Engineer: The target is a terpene synthase family protein from Streptomycetaceae.

Target sequence: MTTPAWQARYAAHFRSYLYASLDYLEASTAGETVPTLPEYLFHRDRDGAVLCAAGWTELALGLDISDEVYRHPQVADVLMRFNHVVCWVNDLYSAQGESAAGNGKNLLRSLTVHEGLAPDSAVVRVGALCEAELMTFEFLADGIARGPSWPEEVRAFSRALIRFAHALVHWTATARRYRTTEVRR

Starting minibinder: SRIERLSKAINELSSEAFSIELIMKERPKKGGGLTKEEHERYLEIMEELHVLNKQYYKAKEEAAS

Analyst: The structures and binding effects, however plausible, are all computed rather than measured.

Engineer: The binder's Leu49, in helix 2, only grazes the target's Thr136. Does Leu49Val show enhanced predicted affinity over the starting design?

Analyst: No, greatly diminished, so the start remains the incumbent. Valine rests against Thr136, but the binder's Ser14 loses its hydrogen bond to target Asp77, and its Glu21 loses a salt bridge to target Arg81. These shifts do not clearly explain so large a drop.

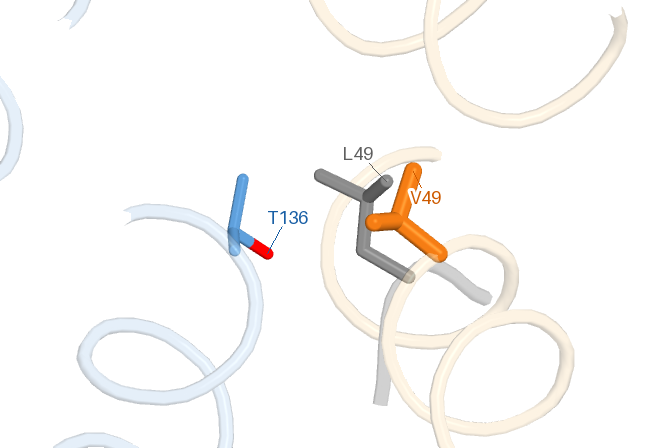
Leu49Val beside Thr136, with the old side chain gray, the new one orange and target residues blue. Throughout, dashed lines are the polar contacts of just the one model drawn; the description keeps to bonds found in a majority of the models.

Engineer: Binder Asn11 contacts target Phe139, while binder Ser19 has no steady partner. Binder His50 lies against the target's Ala128, Glu131 and Ala132, hydrogen bonding to Glu131. Summarise the predicted consequence of Asn11Phe/Ser19Glu/His50Phe.

Analyst: Sharply reduced binding, with no reliable placement on the target. Losing the histidine's hydrogen bond may contribute, but this design cannot separate the replacements.

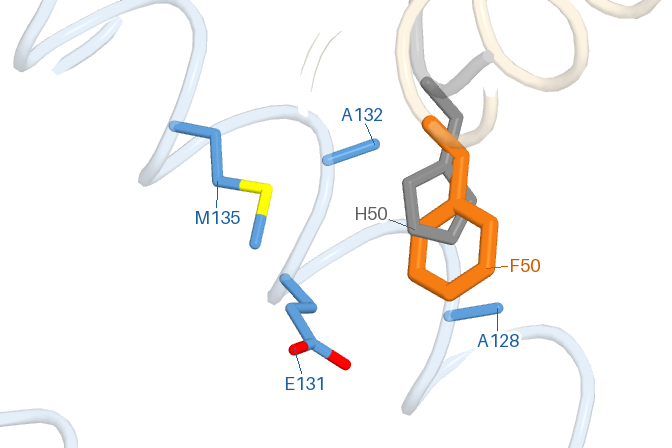
His50Phe with target Ala128, Glu131, Ala132 and Met135.

Engineer: Binder Phe18 covers target Ala76, Asp77 and Met80, while the binder's Leu43 and Tyr56 meet target Leu37 and Phe139, respectively. Is Phe18Trp/Leu43Phe/Tyr56Val modelled as a stronger or weaker binder?

Analyst: Much weaker, and its position is uncertain. The larger rings may crowd the interface, or valine may fall short of Phe139.

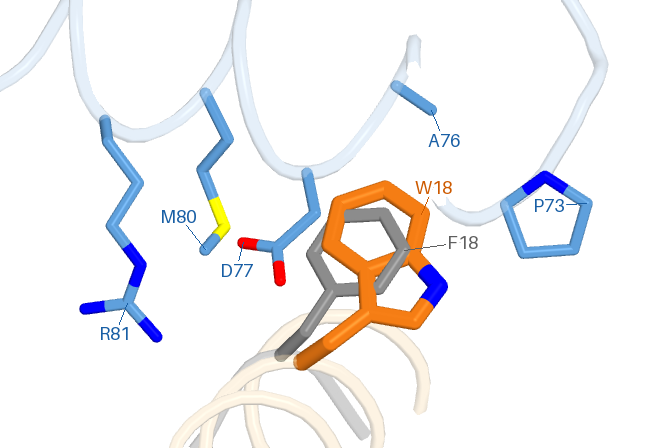
Phe18Trp with target Pro73, Ala76, Asp77, Met80 and Arg81.

Engineer: In helix 2, the binder's Tyr42, Met46 and Leu49 touch target Leu41, Trp88 and, faintly, Thr136. Is Tyr42Arg/Met46Phe/Leu49Met predicted to be an improvement?

Analyst: No, a large step backward. No dependable complex emerges, so contacts cannot explain the loss.

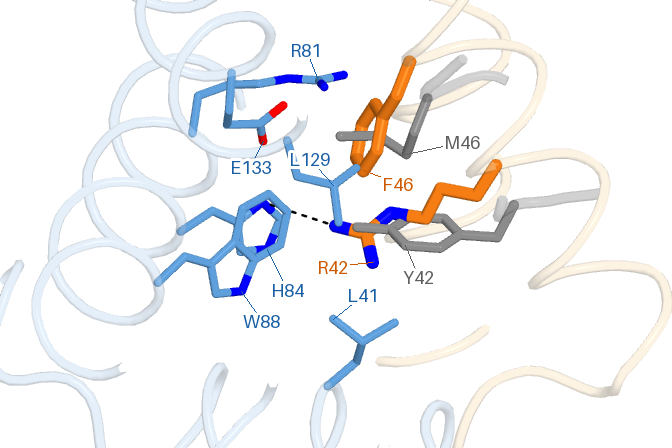
Met46Phe and Tyr42Arg with target residues including Leu41, Trp88 and Leu129.

Engineer: In helix 1, binder Asn11 and Met24 meet target Phe139 and Leu41, while binder Lys25 brushes target Phe42, Asp45, Arg46 and Met80. Is Asn11Phe/Met24Glu/Lys25Tyr expected to hold on as well as before?

Analyst: Yes, about as well, so the incumbent stays. The new Phe11 makes only glancing contacts. Binder Glu24 engages target Phe42 and forms a salt bridge with target Arg46, which binder Tyr25 also contacts. Salt bridges to target Arg81 and Arg125 disappear, perhaps cancelling the gains.

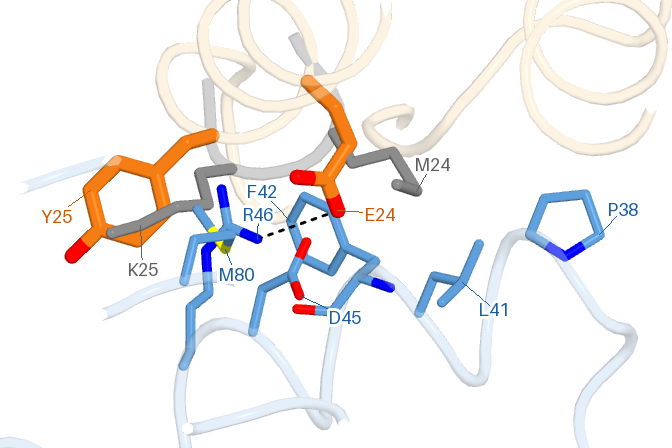
Met24Glu and Lys25Tyr with target residues including Leu41, Phe42, Asp45 and Arg46.

Engineer: Binder Phe18 covers the patch around target Met80, binder Gly32 in the loop skims target Pro38, and binder Tyr42 meets target Leu41. Does Phe18Leu/Gly32Arg/Tyr42Arg enhance predicted affinity?

Analyst: No, it falls steeply. Binder Arg42 pairs with target Asp45 instead of covering Leu41, and binder Arg32 finds no steady partner. The new leucine reaches target Pro73 but leaves Met80. The salt bridge probably cannot repay the lost hydrophobic contact.

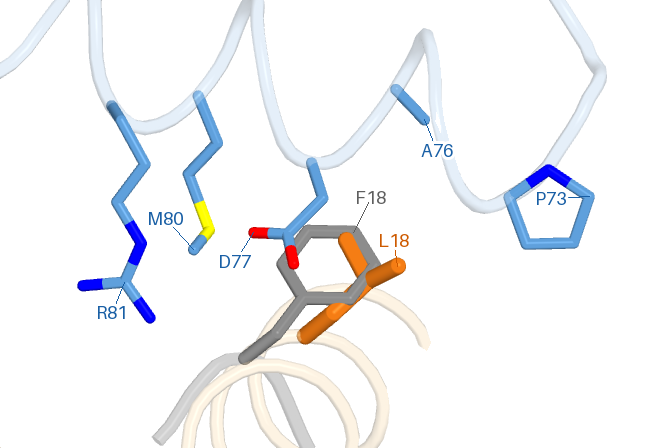
Phe18Leu with target Pro73, Ala76, Asp77, Met80 and Arg81.

Engineer: Binder Leu43 sits against target Leu37. Summarise the computed effect of Leu43Lys alone.

Analyst: Greatly reduced binding, without a trustworthy bound arrangement. A charged side chain probably suits Leu37 poorly, and nearby target Arg125 may repel lysine.

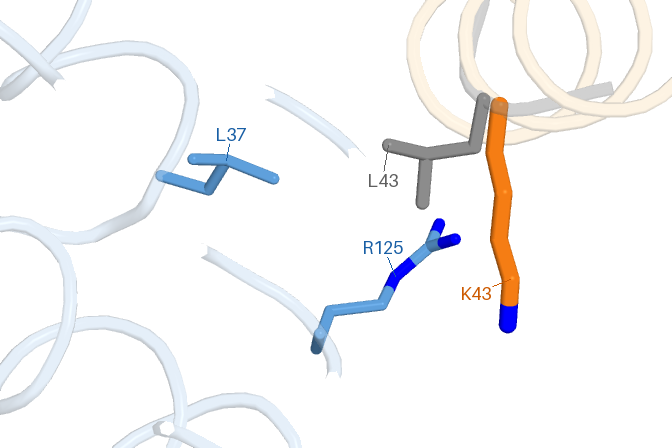
Leu43Lys laid onto the incumbent's pose, with target Leu37 and Arg125.

Engineer: Binder Tyr42 and Leu43 cover target Leu41 and Leu37, and binder Glu47 forms a salt bridge with target Arg125. Is Tyr42Phe/Leu43Tyr/Glu47Tyr predicted to be stronger or weaker?

Analyst: Far weaker, with no clear docking position. Tyrosine cannot replace the glutamate's charge, which may be part of the cause.

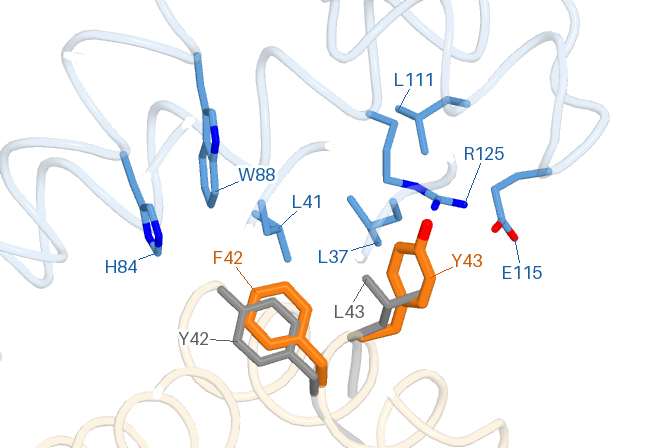
Leu43Tyr and Tyr42Phe with target residues including Leu37, Leu41 and Arg125.

Engineer: Binder Glu21 touches target Met80 and pairs with target Arg81. Binder Asn53 contacts target Met135 and hydrogen bonds to target Thr136, which binder Leu49 grazes. Is Glu21Lys/Leu49Met/Asn53Phe a predicted improvement?

Analyst: No, a major setback, and the complex is uncertain. Putting a positive charge beside Arg81 is one plausible cause.

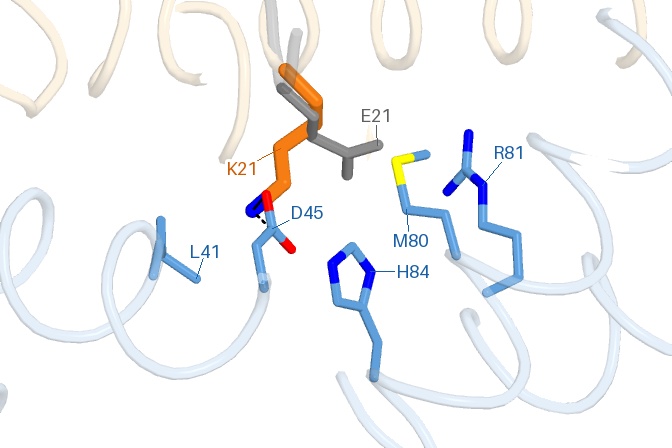
Glu21Lys with target Leu41, Asp45, Met80, Arg81 and His84.

Engineer: Binder His50 contacts target Ala128, Glu131 and Ala132. With His50Phe alone, is the binder expected to hold on as well?

Analyst: No, less well. Phenylalanine keeps both alanine contacts but loses Glu131, suggesting that histidine's hydrogen bond matters as well as its ring.

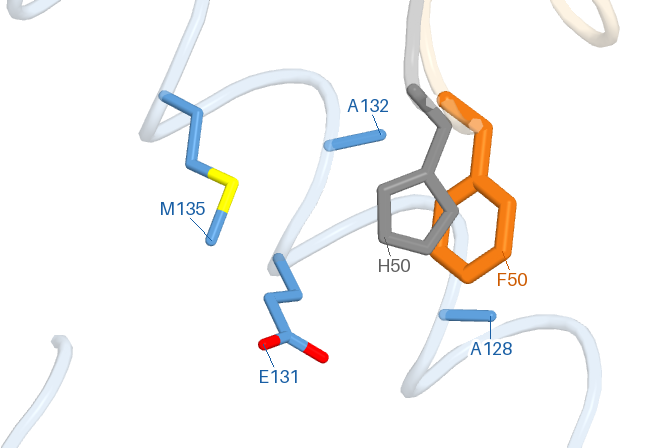
His50Phe with target Ala128, Glu131, Ala132 and Met135.

Engineer: Binder Asn53, in helix 2, touches target Met135 and hydrogen bonds to target Thr136. Does Asn53Leu show enhanced predicted affinity?

Analyst: Yes, enhanced, and it becomes the incumbent. Leucine gives up the hydrogen bond but nestles against the target's Met135, Thr136 and Phe139. This largely nonpolar patch seems to favor it, even though binder Glu21 loses its salt bridge.

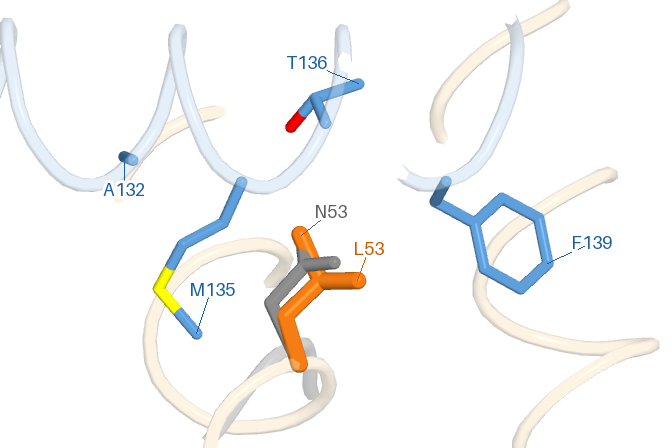
Asn53Leu with target Ala132, Met135, Thr136 and Phe139.

Engineer: Binder Gly32 now skims target Phe42, binder His39 rests on target Leu37 and Pro38, and binder Leu43 lightly touches target Leu37, Arg125 and Leu129. Summarise the predicted consequence of Gly32Ile/His39Ser/Leu43Asp.

Analyst: Much reduced binding. Serine has no steady contact, while isoleucine and aspartate only graze the target. Shorter, polar side chains probably leave Leu37 and Pro38 poorly covered.

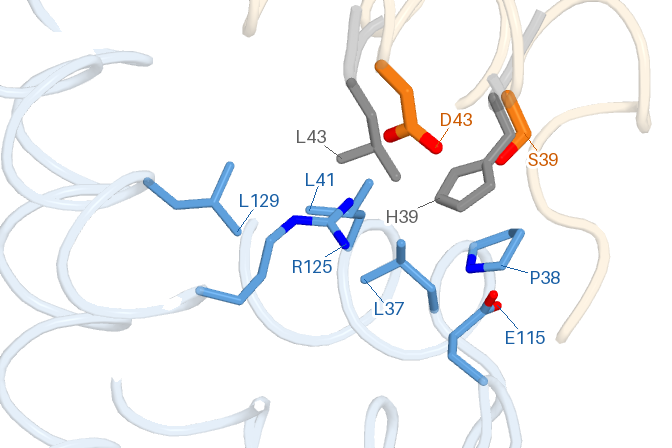
His39Ser and Leu43Asp with target residues including Leu37, Pro38 and Arg125.

Engineer: Binder Met24 contacts target Leu41, Phe42 and Asp45. The backbone of binder Lys25 hydrogen bonds to target Arg46, and binder Leu49 brushes target Arg81 and Thr136. Is Met24Asn/Lys25Glu/Leu49Lys modelled as stronger or weaker?

Analyst: Stronger, and all three carry forward. Binder Lys49 forms a salt bridge with target Glu133 and a hydrogen bond with Thr136, while binder Glu21 pairs with Arg81 again. Binder Asn24 touches Phe42. This polar network may outweigh placing binder Glu25 near the like-charged Asp45, though no replacement is isolated.

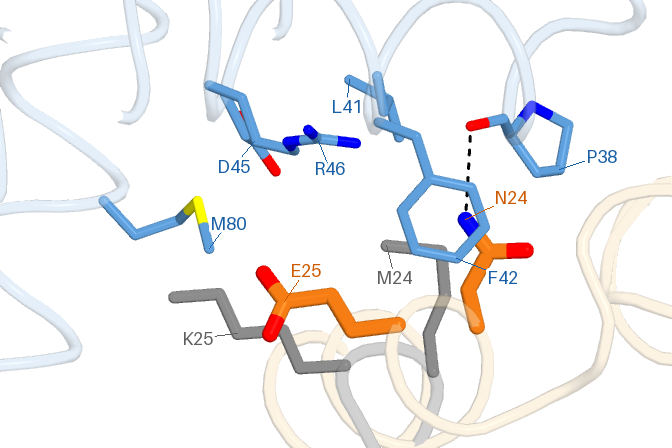
Met24Asn and Lys25Glu with target residues including Leu41, Phe42, Asp45 and Arg46.

Engineer: Binder Pro28, in helix 1, has no steady partner, and binder His39 meets target Pro38. Binder Tyr57 touches target Met135 and hydrogen bonds to the backbone of target Phe139. Is Pro28Glu/His39Ile/Tyr57Leu predicted to improve on the incumbent?

Analyst: Yes, an improvement, and it takes over. Binder Glu28 lies against target Pro38, Glu39 and Phe42, while isoleucine keeps the Pro38 contact and leucine keeps Met135. The added surface may help, and removing proline may steady the helix, but the credit belongs to the set.

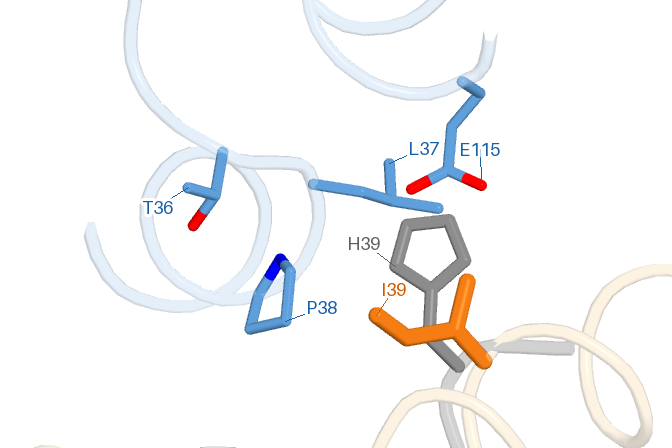
His39Ile with target Thr36, Leu37, Pro38 and Glu115.

Engineer: Binder Asn11 meets target Phe139, binder Glu21 pairs with target Arg81 and touches target His84, and binder Met46 contacts target Leu129 and Glu133. Is Asn11Phe/Glu21Lys/Met46Ala expected to hold on as well?

Analyst: No, far less well, and it cannot be placed reliably. Charge reversal beside Arg81 is again a suspect, and alanine may leave a gap.

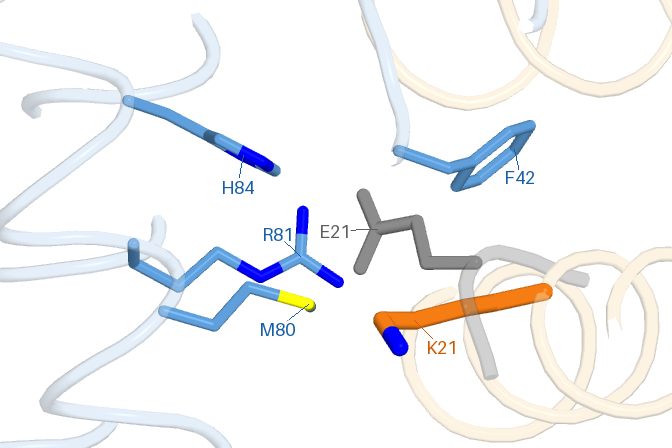
Glu21Lys with target Phe42, Met80, Arg81 and His84.

Engineer: Binder Leu43 touches target Leu37, binder Met46 meets target Leu129 and Glu133, and binder Leu57 meets target Met135. Does Leu43Phe/Met46Ile/Leu57Ala enhance predicted affinity?

Analyst: No, it is comparable, so the incumbent stands. Phenylalanine spans Leu37 and Leu129, isoleucine keeps only Leu129, and alanine loses Met135. The gains and losses may balance.

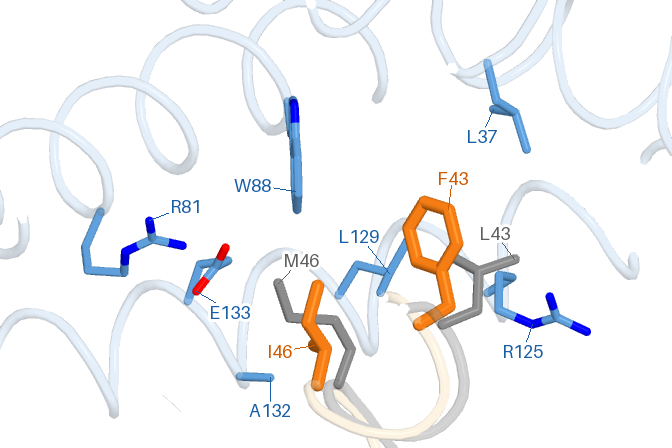
Met46Ile and Leu43Phe with target residues including Leu37, Leu129 and Glu133.

Engineer: Binder Phe18 covers target Ala76, Asp77 and Met80, binder Asn24 now hydrogen bonds to the backbone of target Pro38, and binder Lys29 leans on target Phe42. Summarise the computed effect of Phe18Asp/Asn24Asp/Lys29Met.

Analyst: Severely reduced binding, with no convincing complex. Swapping a ring for a negative charge beside Asp77 is a likely cause, though the other replacements may contribute.

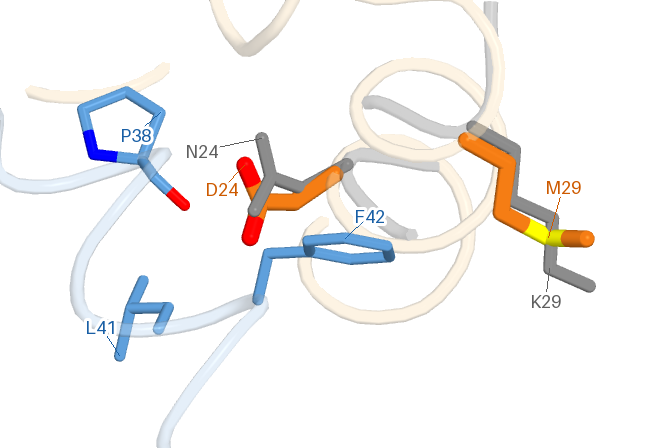
Asn24Asp and Lys29Met laid onto the incumbent's pose, with target Pro38, Leu41 and Phe42.

Engineer: Which design is best overall?

Analyst: The one carrying Met24Asn/Lys25Glu/Pro28Glu/His39Ile/Leu49Lys/Asn53Leu/Tyr57Leu. It is predicted to bind far better than the start, and its interface is modelled with confidence.

Its sequence: SRIERLSKAINELSSEAFSIELINEEREKKGGGLTKEEIERYLEIMEEKHVLLKQYLKAKEEAAS

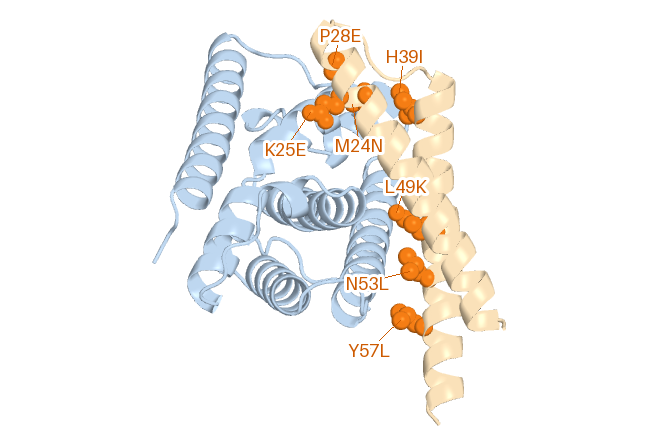
The whole final complex, with the target pale blue, the binder pale orange and side chains that differ from the start as orange spheres.

Engineer: What does this target want from a binder?

Analyst: The predictions favor two helices that cover its nonpolar patches. The clearest gain is leucine at binder position 53, against target Met135, Thr136 and Phe139, a patch also covered by binder Ile10, Tyr56 and Leu57. They favor keeping binder Phe18 over target Met80 and binder Tyr42 over target Leu41, though neither is replaced alone. Near target Leu37 and Pro38, sizeable uncharged side chains suit binder positions 39 and 43.

Among polar contacts, they favor binder His50 hydrogen bonding to target Glu131. The best design also pairs binder Glu21, Glu47 and Lys49 with target Arg81, Arg125 and Glu133, respectively, and reaches target Pro38 with binder Asn24 and Glu28, although that evidence comes from combined replacements.

On the binder, they argue against lysine at 43, valine at 49 and phenylalanine at 50, each unfavorable alone. With less certainty, they also argue against lysine at 21, arginine at 42 and aspartate at 18.